# Substitutions in a minibinder against YjdI

The target is the uncharacterized protein YjdI from *Escherichia coli* O157:H7.

Target sequence: MDQALLDGGYRCYTGEKIDVYFNTAICQHSGNCVRGNGKLFNLKRKPWIMPDEVDVATVVKVIDTCPSGALKYRHK

Starting binder sequence: SEEPSEEALLAAFPEIIDRVMGENFDKAVEKMSEEKIEKEAKKIAEEILKKDGEYKKMAIELLKIIRDVFEGKAKKLIERVIELLESS

The two are predicted to dock like this:
């Protein structure tokens, strides 16, 4: 886990190859952060973010479209 | 995904989604007494009711989707929030 992101208010969603971090205080202005992939983000399951549901390249691509910085990732 | 209603809910309620759909919510609620569950449900409902009626309608839709993901005390808390919102 990346402690600096946790200290910054991000919650970690852990995957086998990649971790995804989400910060609600930042994500107020864009649906793009949590749109773009229904396998990565899904309201019909818990946890709603599951990094292992898509390949690593897809996680990176989807998160890189988030202009606010509310989503981050860290390779393992 | 290209499901507009889910995208609208995700855009409107990121704090509720992250708090409730994260890893720790059901564990925290399982430790609550029945009295505390009721108190928390009322608190959440009051926060939602302070906003306009369109926010309330969308919150009810979101909570109904979320409710079906949970079991036990967490489901009970979510169901109680829905009841409070629908009765106001």
């Amino acid at each position: 886990m990346d402690q600096a992101l946790l200290d910054g208010g991000y919650r970690c969603y852990t995957g086998e190859k990649i971790d995804v971090y989400f910060n609600t205080a930042i994500c107020q202005h864009s649906g793009n952060c949590v749109r773009g992939n229904g396998k990565l983000f899904n309201l019909k399951r818990k946890p709603w973010i599951m990094p292992d549901e898509v390949d690593v390249a897809t996680v990176v691509k989807v998160i890189d479209t988030c202009p606010s910085g509310a989503l981050k990732y860290r390779h393992k | 995904s290209e499901e507009p209603s889910e995208e609208a809910l995700l855009a409107a309620f990121p704090e509720i989604i992250d708090r409730v759909m994260g890893e720790n919510f059901d564990k925290a609620v399982e430790k609550m007494s029945e009295e505390k569950i009721e108190k928390e449900a009322k608190k959440i409902a009051e926060e939602i009711l302070k906003k306009d009626g369109e926010y309330k309608k969308m919150a009810i839709e979101l909570l109904k989707i979320i409710r079906d993901v949970f079991e036990g005390k967490a489901k009970k808390l979510i169901e109680r929030v829905i009841e409070l919102l629908e009765s106001s």

Every structure and binding outcome described here is computationally predicted, and none is measured.

## L10I

L10 lies in helix 1 of the starting binder, our first reference, which has no reliable placement on the target from which to read contacts. With isoleucine here, predicted affinity increases, and the mutant becomes the reference. The binder now adopts a defined pose, with I10 against target V34, L43 and W48. Both side chains are hydrophobic and equal in size, so the β-branched shape probably fits this nonpolar patch better.

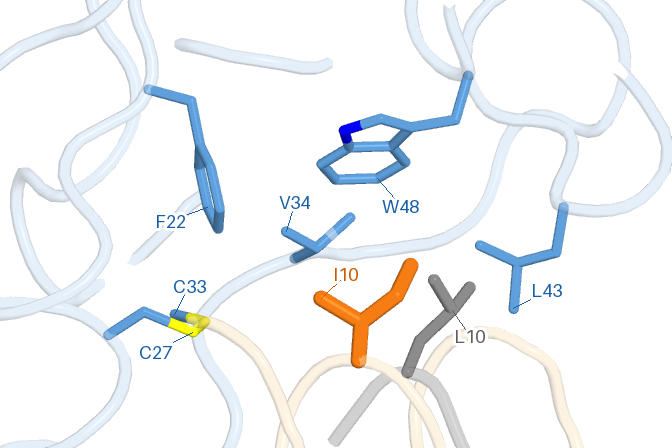
L10I with target F22, C27, C33, V34, L43 and W48; in close-ups the old side chain is gray, the new one orange and target residues blue. These views use one predicted model apiece and draw its polar contacts as dashes; the discussion ignores those that don't recur across predictions.

## D18W

In helix 2, binder D18 forms a salt bridge and a backbone hydrogen bond with target R11, hydrogen-bonds to Y13, and rests against R11, F22 and T24. The tryptophan mutant underperforms in silico, so D18 stays. The binder can no longer be placed with confidence. A bulky, neutral ring cannot pair with arginine's charge as a carboxylate does, and it probably disrupts this polar network.

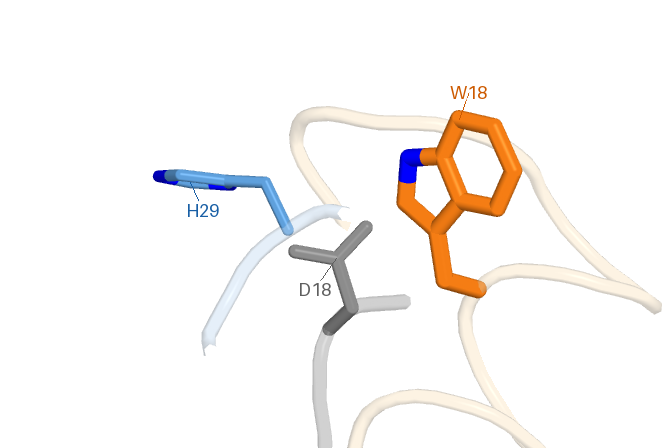
D18W with target H29, the old binder overlaid on the new pose.

## E23Y

Binder E23 sits in a loop and makes no consistent contact with the target. Tyrosine here is expected to enhance affinity greatly, and it is carried forward. Y23 lies against target Y13 and P47 and hydrogen-bonds to the backbone of T14, while binder I65 gains contact with target L43. The ring likely covers surface that the flexible, charged glutamate leaves unused.

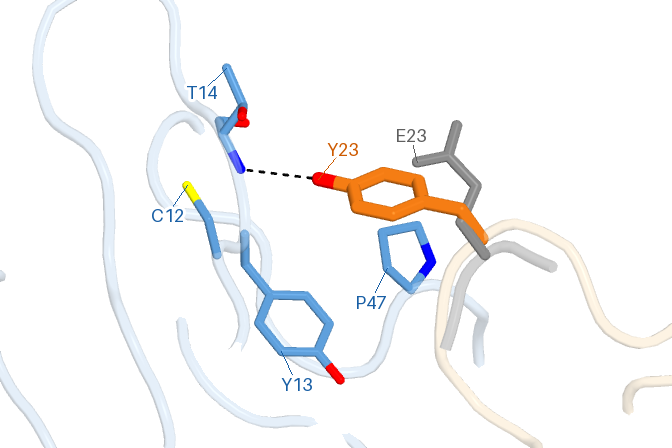
E23Y with target C12, Y13, T14 and P47.

## E6Q

Binder E6, in helix 1, touches target L43. With glutamine, predicted affinity is essentially unchanged, and the reference keeps E6. Q6 retains the contact and hydrogen-bonds to the backbone of target F41 and L43. Binder E3 gains a salt bridge with target K44, which binder I65 also reaches, but binder E15 leaves target T24. These changes may offset one another: added hydrogen bonds do not guarantee a gain.

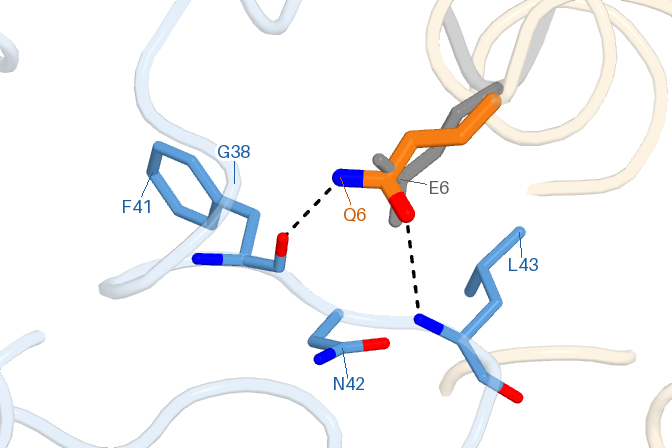
E6Q with target G38, F41, N42 and L43.

## E2P+I65L

The binder's loop residue E2 has no stable target contact, while I65 in helix 5 touches target L43. The double mutant outperforms the reference in silico, and both substitutions are kept. P2 likewise has no lasting partner, but L65 reaches target L43 and K44, and binder M21 now meets L43 too. Leucine may fit better, or proline may restrain the N-terminus; their contributions cannot be separated.

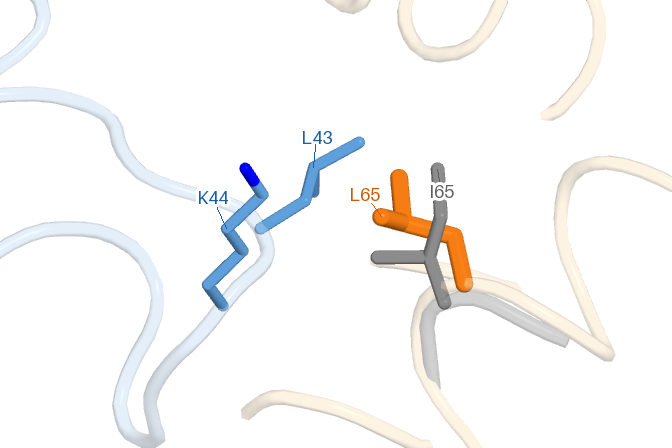
I65L with target L43 and K44.

## P14Y

Binder P14, in helix 2, nestles against target F22, T24, C27 and Q28. Predicted affinity is far lower with tyrosine, so proline is retained. The mutant has no dependable pose. Proline's compact ring probably fills a close-fitting site that cannot accommodate a large aromatic side chain.

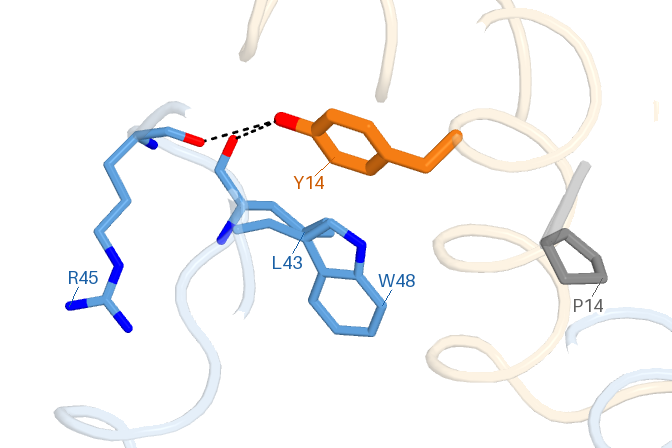
P14Y with target L43, R45 and W48, the old binder overlaid on the new pose.

## L65E

In helix 5, binder L65 lies against target L43 and K44. The glutamate mutant is expected to be a much weaker binder and is set aside. No convincing bound arrangement emerges. Although K44 might seem to invite a salt bridge, placing a charge beside the nonpolar L43 is probably costly, and the binder's own packing may suffer too.

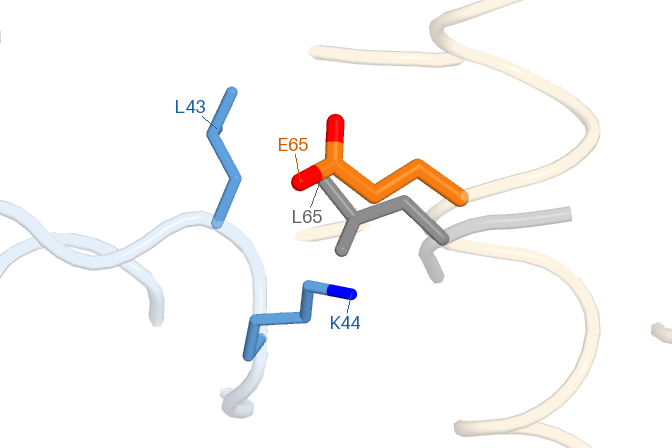
L65E with target L43 and K44.

## I17V

Binder I17, in helix 2, contacts target L43 and W48. Predicted affinity increases slightly with valine, which joins the reference. V17 keeps the same partners, so the contacts do not explain the gain. A side chain shorter by one carbon may simply sit more comfortably.

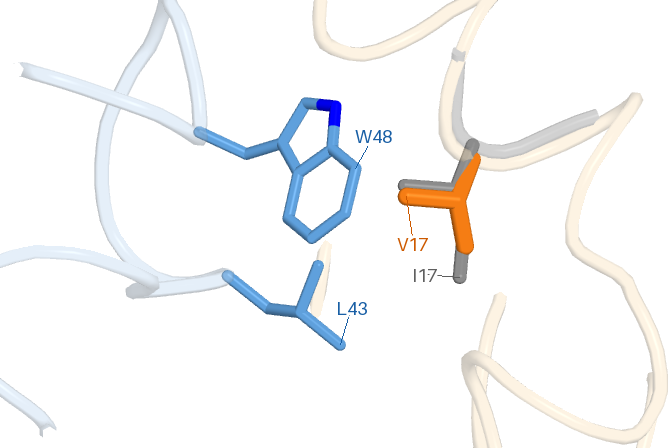
I17V with target L43 and W48.

## V69E

Binder V69, in helix 5, rests against the target's basic loop residues K44, R45 and K46. Glutamate leaves predicted affinity about the same, so V69 remains. E69 touches K44 and makes a backbone hydrogen bond to K46, but forms no salt bridge. Other contacts shift both ways: for example, binder M21 gains target R45 and K46, while binder E6 loses a hydrogen bond to the target L43 backbone. The gains and losses plausibly cancel.

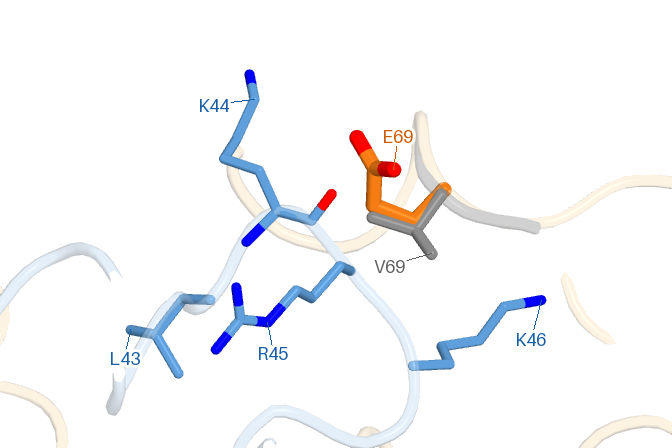
V69E with target L43, K44, R45 and K46.

## Y23E

This reversion removes the binder's loop tyrosine, which contacts target Y13 and P47 and hydrogen-bonds to the T14 backbone. Predicted affinity decreases sharply, and the reference stands. E23 touches only P47. Binder D18 trades packing against target Y13 for a backbone hydrogen bond, and binder A11 loses target G31. Together with E23Y, this suggests that covering Y13 matters.

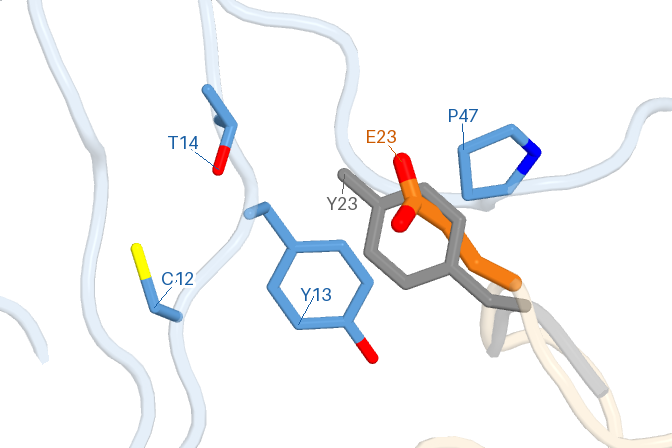
Y23E with target C12, Y13, T14 and P47.

## E6N

In the current reference, E6 of helix 1 both touches target L43 and hydrogen-bonds to its backbone. Asparagine is expected to reduce affinity and is not adopted. N6 still touches L43 but lacks the hydrogen bond, and binder A11 and M21 lose target G31 and L43, respectively. The shorter side chain probably cannot reach the backbone.

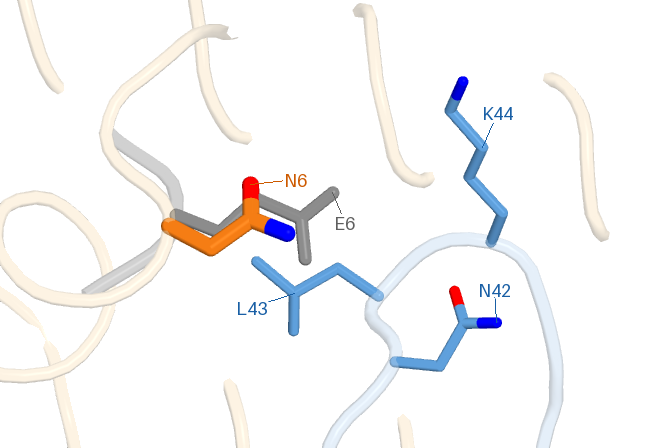
E6N with target N42, L43 and K44.

## E6Q with E2P+I65L+I17V present

Glutamine again replaces binder E6, which now has that hydrogen bond to target L43 alongside its packing contact. Predicted affinity is slightly higher, and this mutant becomes the reference. Q6 preserves both interactions and adds packing and a hydrogen bond with target N42. Glutamine has glutamate's reach, and its amide can donate as well as accept hydrogen bonds. Given the earlier neutral result, this small benefit seems to depend on the surrounding sequence.

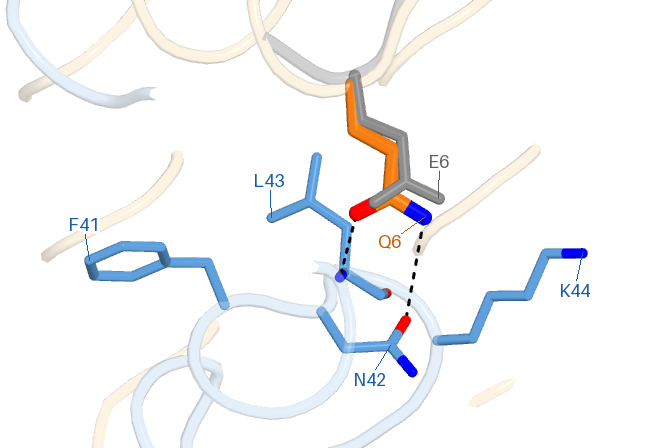
E6Q with target F41, N42, L43 and K44.

## F70S

F70, in a binder loop, leans against target K46. The serine mutant performs on a par with the reference in silico and is not carried forward. S70 hydrogen-bonds to K46, which binder M21 and D26 now also touch, and binder E7 meets target V34. However, binder L65 leaves target L43 and K44, and binder D18 loses its backbone hydrogen bond to target R11. The exchange appears roughly even.

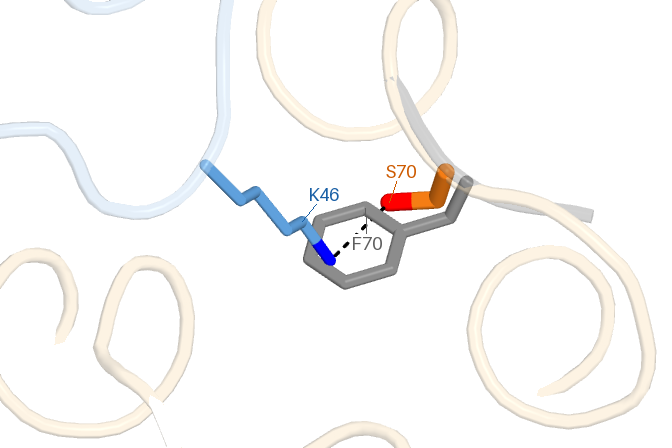
F70S with target K46.

## Y23P+F70S

Two binder loop residues change together: Y23, which contacts target Y13, P47 and the T14 backbone, and F70, which touches target K46. The double mutant is expected to be a stronger binder and becomes the reference. P23 sits against target R11 and Y13, and S70 hydrogen-bonds to K46. As with F70S alone, binder M21 gains K46, and binder D18 and L65 lose the same contacts.

Because F70S alone is neutral, the gain points to proline, by itself or in concert with serine. Its ring still covers Y13 and may also stiffen the loop.

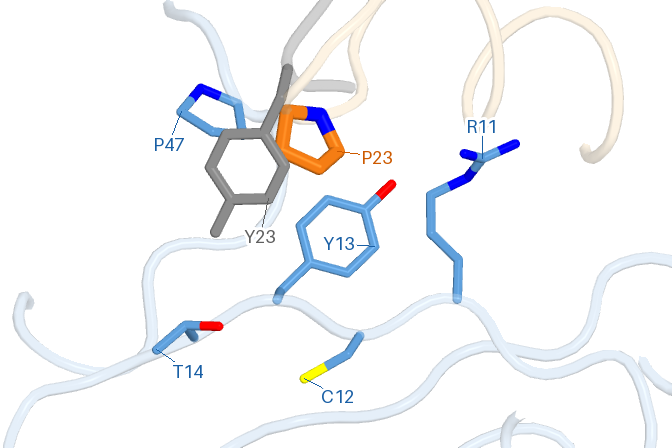
Y23P with target R11, C12, Y13, T14 and P47.

## E2P+E6Q+L10I+I17V+E23P+I65L+F70S

These accumulated substitutions define the best design overall. Its interface is modelled with confidence, and its predicted affinity is far higher than that of the starting binder.

Final sequence: SPEPSQEALIAAFPEIVDRVMGPNFDKAVEKMSEEKIEKEAKKIAEEILKKDGEYKKMAIELLKLIRDVSEGKAKKLIERVIELLESS

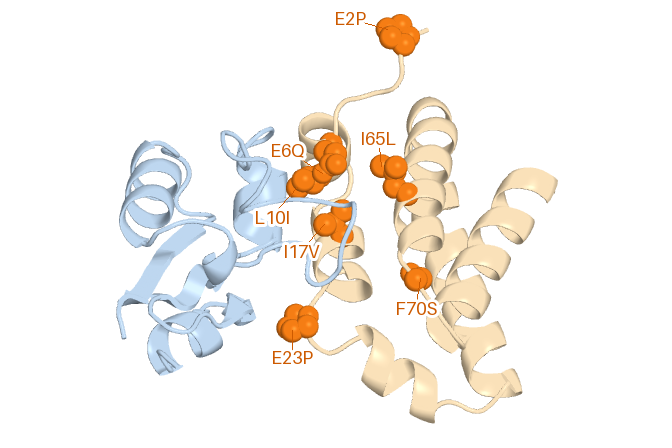
The final complex, with the target pale blue, the binder pale orange and side chains that differ from the start as orange spheres.

## What YjdI wants from a binder

The predictions favor aliphatic side chains against target L43 and W48, supplied by binder I10, V17 and M21. Shape counts here: isoleucine is preferred to leucine at position 10, and valine slightly to isoleucine at 17. M21 also forms a backbone-to-backbone hydrogen bond with W48.

Against target F22 and T24, they favor the binder's compact P14 and its acidic D18, which pairs with target R11. Binder position 23 does best with a ring against target Y13, either tyrosine or, alongside S70, proline. Position 6 suits a polar side chain long enough to reach the target L43 backbone, with at most a slight edge for glutamine.

The target's K44–K46 loop meets binder V20, M21, D26, V69 and S70, with D26 providing a salt bridge. Positions 69 and 70 tolerate the polar replacements tried.

The predictions disfavor bulky aromatics at binder positions 14 and 18, the shorter asparagine at 6, and glutamate at 23 or 65. Position 65 is probably best left hydrophobic, even though it no longer contacts the target in the final model.